Target, a bacterial DUF3052 domain-containing protein: MNPDLIFKKLRLFPHQQKLIVNAPAAFSALLANMPHDTQITPEIMGSYDFIAVFGSNKQELEQHLRFVAGAGTYDGLFWVCYPKGTGKIKSDLKREVIRTLVDQIALQCVTQIAIDETWSALRARPAAAVGK

Starting design, a 93-residue minibinder: SEKKNNKIFLKLLKRLGKEHKVDPKELKKYLKIFEELKKDKHFNRFIKKFFKAAGSFGSSFSGGNSSSLSKAIFFIMVYKLEFFAEYLKQQQQ

Computed backbone of the complex, before any changes:
Amino acid sequence: MNPDLIFKKLRLFPHQQKLIVNAPAAFSALLANMPHDTQITPEIMGSYDFIAVFGSNKQELEQHLRFVAGAGTYDGLFWVCYPKGTGKIKSDLKREVIRTLVDQIALQCVTQIAIDETWSALRARPAAAVGK
Amino acid sequence: SEKKNNKIFLKLLKRLGKEHKVDPKELKKYLKIFEELKKDKHFNRFIKKFFKAAGSFGSSFSGGNSSSLSKAIFFIMVYKLEFFAEYLKQQQQ
Repeated sequence: MNPDLIFKKLRLFPHQQKLIVNAPAAFSALLANMPHDTQITPEIMGSYDFIAVFGSNKQELEQHLRFVAGAGTYDGLFWVCYPKGTGKIKSDLKREVIRTLVDQIALQCVTQIAIDETWSALRARPAAAVGK
Repeated sequence: SEKKNNKIFLKLLKRLGKEHKVDPKELKKYLKIFEELKKDKHFNRFIKKFFKAAGSFGSSFSGGNSSSLSKAIFFIMVYKLEFFAEYLKQQQQ
């Protein structure tokens, strides 16, 4: 796993206010020397300019997305991370399912990247920020 | 003022719940959670932050694509109510 490439793809930088939810051990290890939170209290709104939420299935991802709803700054980096179809983790998650989940928190899926051989990430943005 | 913000939040919760045809039993559940939380200092701070953040989306409730956005706002409201209720119960243990 090349951490510099992964950070570049995610636009993850040391200065950001970061919330990383339910990350796999391999990803968490990349952030060992990078300050970040892994949970919030419910009054948190508009505080994080980088969020990554991991889920292995729809139920798990939906719960974590509900947990972080509204916590990100307007049009901040918000990544929804899920197992690749070609990976080892069997999952009921795919792009269409994730689209419906992020719609529930006023976001729209735009860009997909591969984190590694196991995980994909979809960026979610407010509809008004995506352009016309 | 927190009393004014609480009244606006409550009215919005009721209106959006009816607009999106939420099960009346579920809406009653959320209203009861709100009543329990309205005196909580941290919840009132959330209400203030909620309206500050909602201002970033503009007034699209009355605009063209407002149905999808207003439904998402309702879900954010109820998710936060549930999160607060669960969080405060854990603090009492």

The site includes a target loop from I40 to M45, helical residues R66, F67, Q104 and I105, and nearby loop residues such as Y74 and A106. The binder meets it with helices 3 and 4. All structures and binding outcomes here are computer predictions, not measurements. Each step edits the template, the best binder so far.

Binder A53, on helix 3, only grazes target M45. Where does A53F stand relative to the starting template?

Result: Far ahead in predicted binding, and A53F is kept. F53 rests against target M45 and G70, probably filling space that alanine leaves empty.

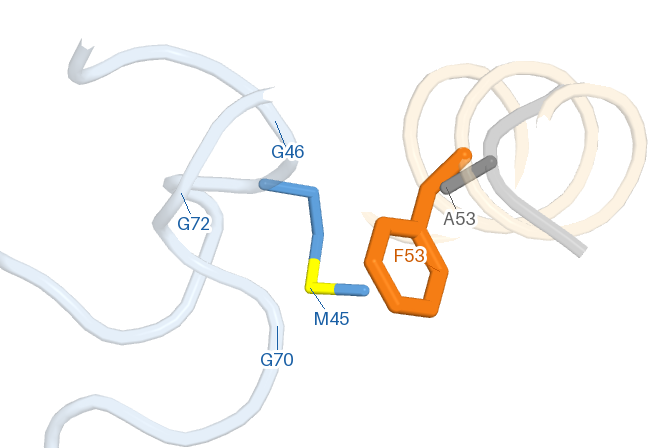
A53F, with the old side chain gray, the new one orange, and target M45, G46, G70 and G72 blue. Throughout, dashed lines are the polar contacts of just the one model drawn; some don't hold up in repeat predictions, and the text doesn't count them.

On binder helix 4, F83 contacts target I40, T41, P42 and F67, while F84 meets target P42 and E43. Is binding stronger or weaker with F83Y and F84Y?

Result: Predicted to be much weaker, with no reliable pose. The added hydroxyls may be costly to bury, though neither edit is tested alone.

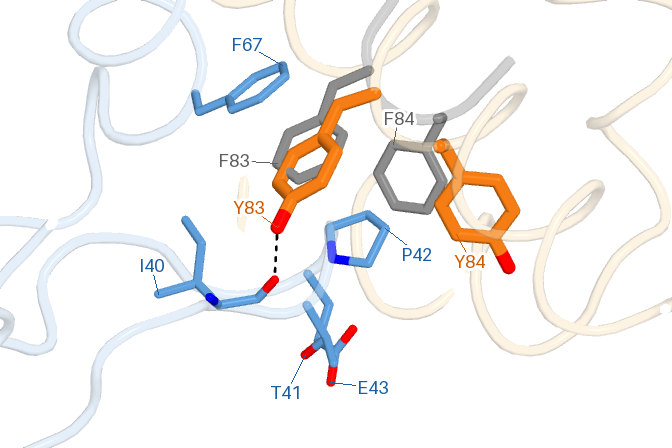
F83Y and F84Y beside target I40 to E43 and F67.

F84L alone replaces the ring lying against target P42 and E43. How would you characterise the outcome?

Result: Impaired binding in the model. L84 keeps target P42 but loses E43, suggesting that leucine covers less of the loop.

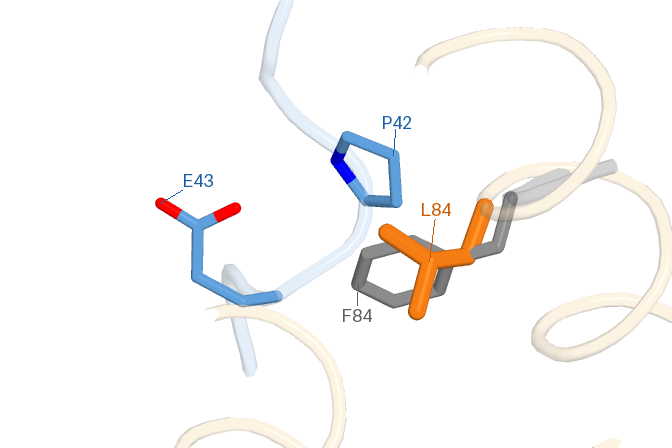
F84L beside target P42 and E43.

Binder Y79, on helix 4, touches target R66 and I105 and hydrogen-bonds to Q104. What would you expect from Y79F?

Result: Expect roughly unchanged binding, so the template keeps Y79. F79 retains the packing without the hydrogen bond, implying that the hydroxyl adds little.

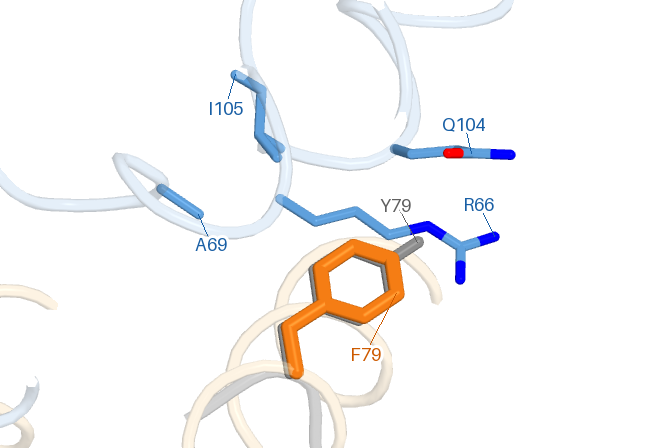
Y79F beside target R66, Q104 and I105.

Binder F50, on helix 3, brushes target M45, and F84 covers target P42 and E43. Where does F50I with F84V stand against the template?

Result: Far behind, as modelled. I50 makes no lasting contact, V84 reaches only target P42, and helix 3 contacts rearrange. Lost loop coverage may contribute, as with F84L.

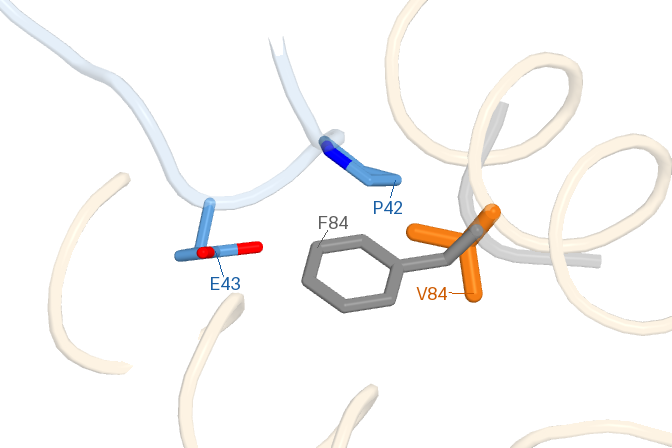
F84V beside target P42 and E43.

On binder helix 4, F75 leans on target Q104, while K80 touches target M45 and hydrogen-bonds to the backbone of P42 and I44. Do F75Y and K80F together make binding stronger or weaker?

Result: Much weaker by prediction, and no dependable pose emerges. Phenylalanine cannot supply lysine's hydrogen bonds, a plausible cause, although F75Y may also matter.

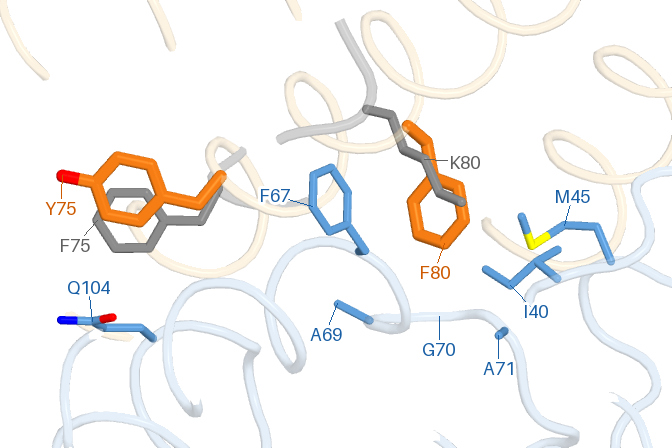
K80F and F75Y with target M45, F67, G70 and Q104.

Binder F57, on helix 3, contacts target A106, and Y87, on helix 4, contacts target T41 and P42. How would you describe the effect of F57S with Y87R?

Result: Greatly impaired predicted binding. S57 has no stable partner, and R87 keeps only target P42. Removing both rings probably costs nonpolar packing.

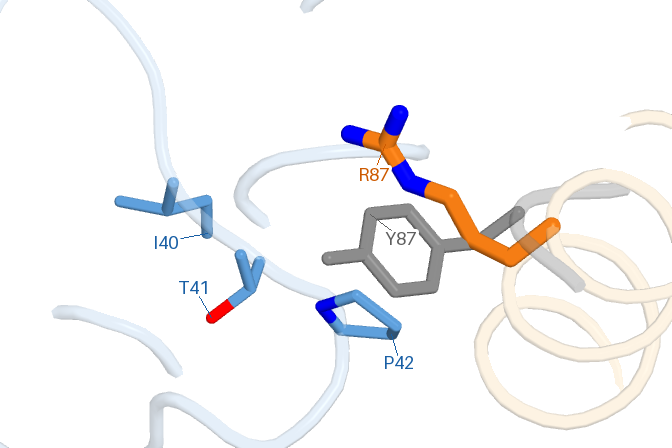
Y87R beside target I40, T41 and P42.

Binder F75 and Y79 both meet target Q104, and Y79 also touches target R66 and I105. What would you expect from F75K with Y79E?

Result: Expect much weaker binding. The binder shifts, K75 has no consistent contact, and E79 retains only target R66. Charges may suit this patch poorly, but the two effects cannot be separated.

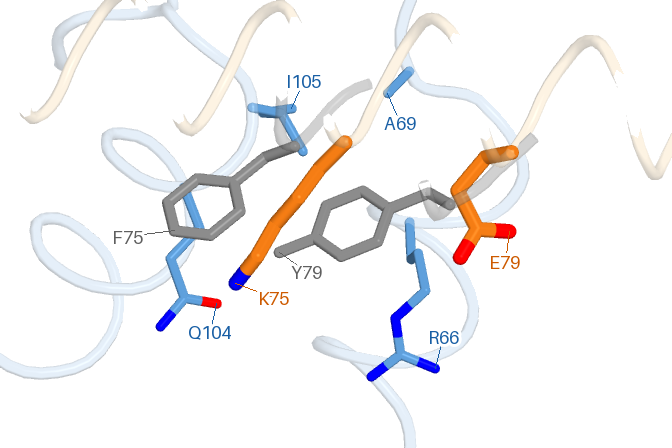
Y79E and F75K beside target R66, Q104 and I105.

K80W replaces the lysine that touches target M45 and bonds to the backbone of P42 and I44. Where does this variant stand?

Result: Far behind the template in the prediction, with no convincing placement. A rigid indole probably cannot reach the backbone carbonyls as slender lysine does.

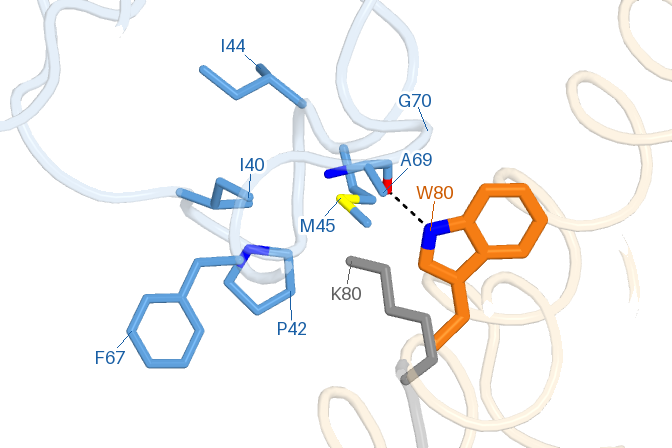
K80W among target P42, I44, M45 and F67.

Binder F83 nestles among target I40, T41, P42 and F67. Which word fits binding after F83V, stronger or weaker?

Result: Weaker, by a large computed margin. V83 keeps only target P42 and F67, and binder Y79 and K80 lose their bonds to target Q104 and I44, respectively. Valine seems too small for this hollow.

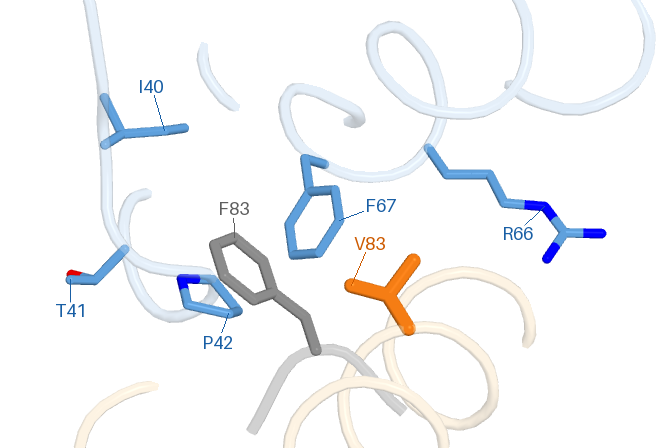
F83V among target I40, T41, P42, R66 and F67.

Binder F53 lies on target M45 and G70, and F84 on target P42 and E43. How would you characterise F53V with F84L?

Result: Severely impaired binding in the model, without a trustworthy pose. F84L alone costs less, so shrinking binder residue 53 likely adds to the loss.

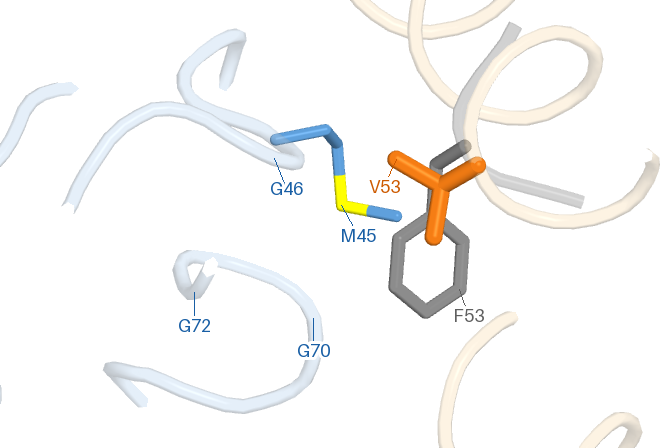
F53V beside target M45, G46, G70 and G72.

Binder Y87 covers target T41 and P42. What would you expect from Y87R alone?

Result: Expect weaker binding. R87 touches only target P42, and may fit proline less well than an aromatic ring does. The larger drop when F57S accompanies it suggests that binder F57 matters too.

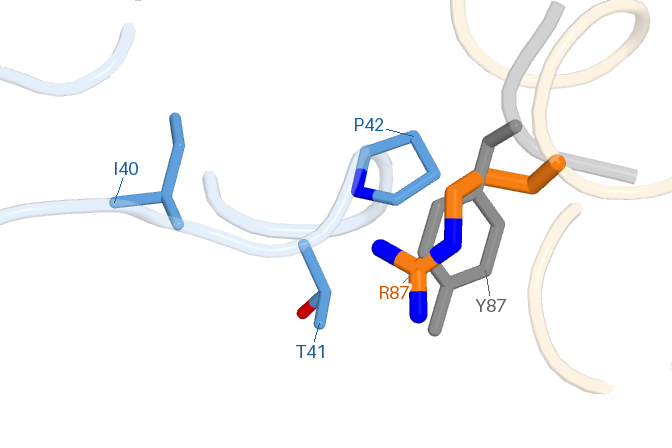
Y87R near target I40, T41 and P42.

Binder K49, on helix 3, lies along target M45. Where does K49W stand relative to the template?

Result: Far behind in predicted binding. With no reliable pose, contacts cannot explain the loss, though the bulky ring may crowd the loop.

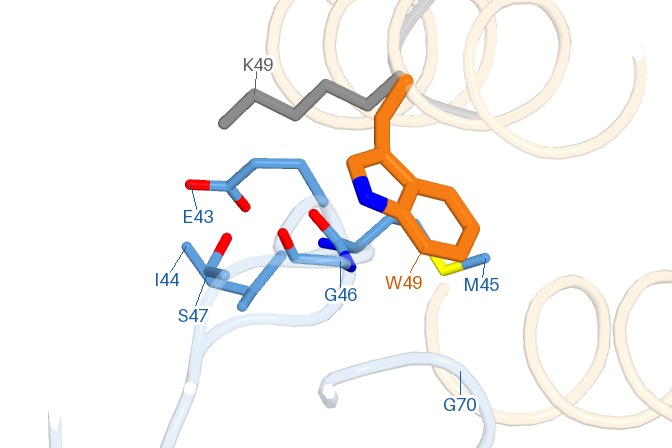
K49W laid onto the template's pose, near target E43 to S47 and G70.

Binder K49 touches target M45, and Y87 touches target T41 and P42. Is binding stronger or weaker with K49R and Y87W?

Result: Predicted to be stronger, and both edits join the template. R49 keeps target M45 and adds a hydrogen bond to the backbone of E43, while W87 rests on target P42. The new bond, the broader ring or both could be responsible.

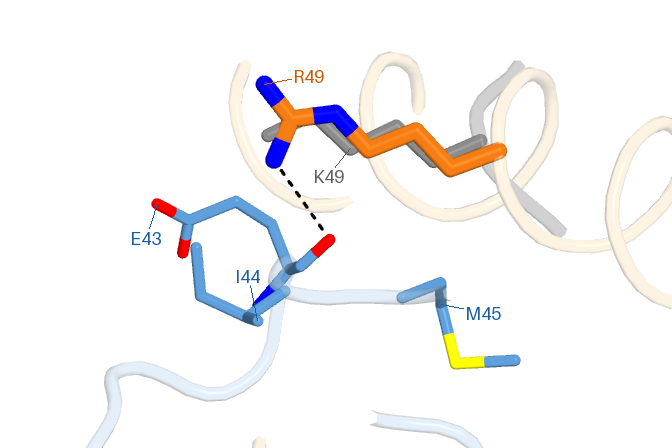
K49R beside target E43, I44 and M45.

Binder F53 spans target M45 and G70. How would you describe the outcome of F53I?

Result: Impaired binding, as computed. I53 holds target M45 but misses G70, and binder S56 and F57 lose contact with target Y74 and A106, respectively. A branched side chain apparently lacks the ring's reach.

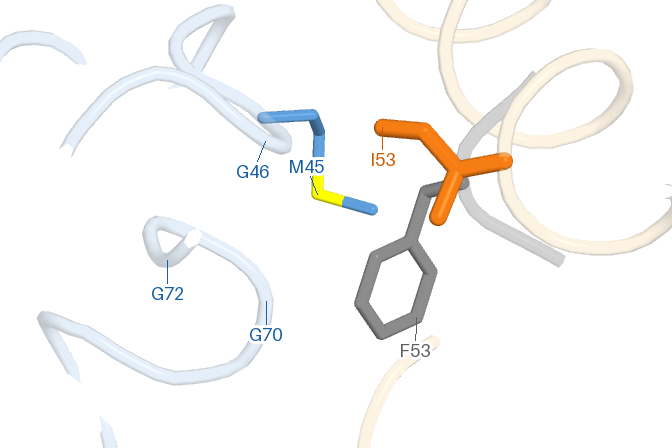
F53I beside target M45, G46, G70 and G72.

Binder F75 rests against target Q104. What would you expect from F75N?

Result: Expect stronger binding, and F75N is carried forward. N75 hydrogen-bonds to the backbone of target Q104, so a small neutral amide seems a better match for this polar spot.

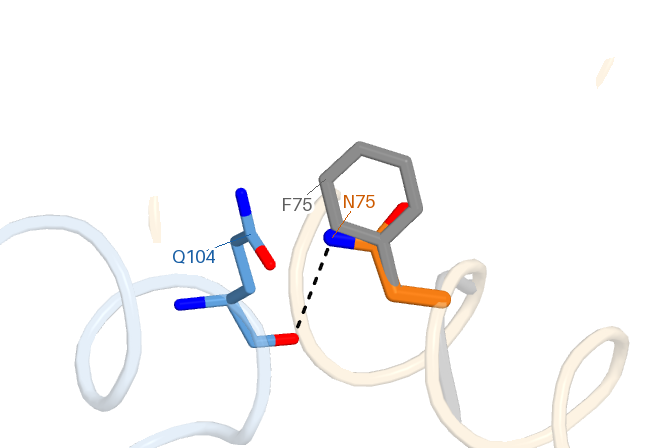
F75N beside target Q104.

F53W enlarges the ring that meets target M45 and G70. Where does this variant stand?

Result: About level with the template in the model, so F53 stays. W53 touches the same target residues, suggesting that either ring covers the patch adequately.

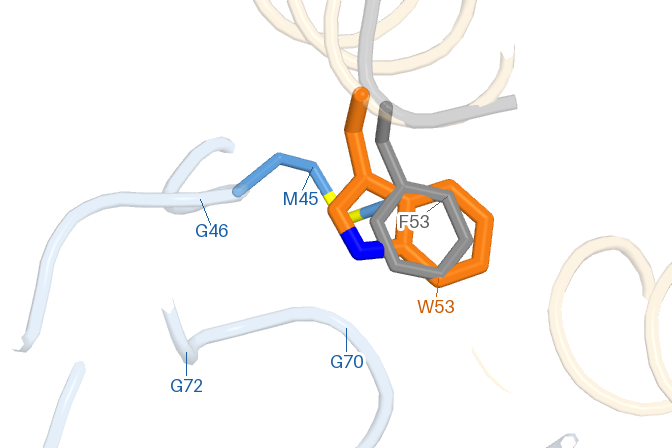
F53W beside target M45, G46, G70 and G72.

Binder F83 still contacts target I40, T41, P42 and F67. With R49, N75 and W87 now in the template, does F83V make binding stronger or weaker?

Result: Weaker by prediction, though less drastically than before. V83 again loses target I40 and T41, and binder K80 loses target M45. The hollow probably remains underfilled.

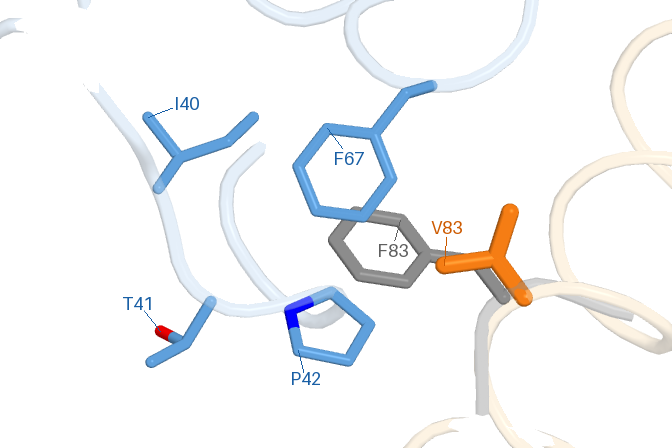
F83V among target I40, T41, P42 and F67.

Binder K80 touches target M45 and donates hydrogen bonds to the backbone of P42 and I44. How would you characterise K80E?

Result: Greatly impaired predicted binding. The pose moves, with E80 touching target M45 and G70 and bonding to the latter's backbone, while binder R49 loses its bond to target E43. The likely cause is that a carboxylate cannot donate to the loop's carbonyls.

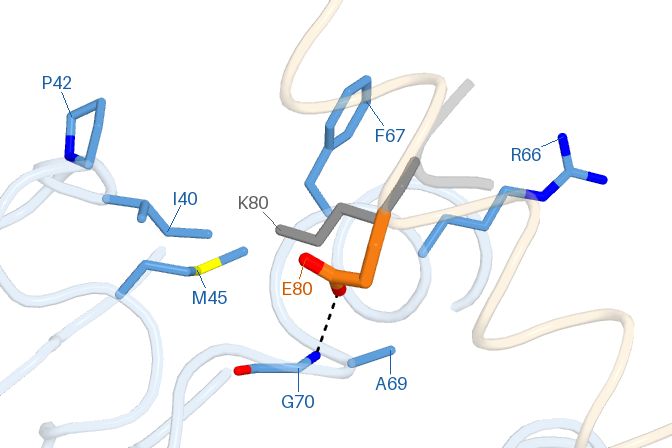
K80E among target P42, M45, F67 and G70.

The best design overall carries K49R, A53F, F75N and Y87W, and is predicted to bind far better than the start, with a confidently modelled interface.

Its sequence: SEKKNNKIFLKLLKRLGKEHKVDPKELKKYLKIFEELKKDKHFNRFIKRFFKFAGSFGSSFSGGNSSSLSKAIFNIMVYKLEFFAEWLKQQQQ

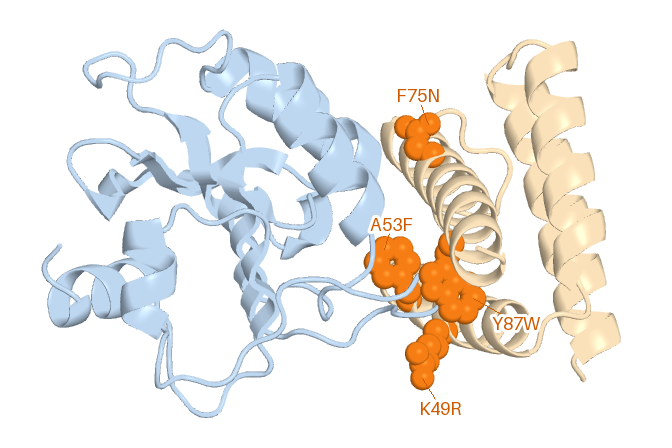
The final complex, with the target pale blue, the binder pale orange, and side chains that differ from the start as orange spheres.

The predictions favor a binder that covers the target's I40 to M45 loop with aromatic rings and donates hydrogen bonds to its backbone. On the binder, that means phenylalanine at 83 and 84, phenylalanine or tryptophan at 53, and lysine at 80. Arginine at 49 and tryptophan at 87 are favored as a pair. Around target Q104 to A106, the predictions favor asparagine at binder position 75, accept tyrosine or phenylalanine at 79, and probably benefit from phenylalanine at 57.

They argue against smaller aliphatic side chains at binder positions 53, 83 and 84, an aromatic or acidic residue at 80, tryptophan at 49 and arginine at 87. The pairs F83Y with F84Y and F75K with Y79E are also disfavored.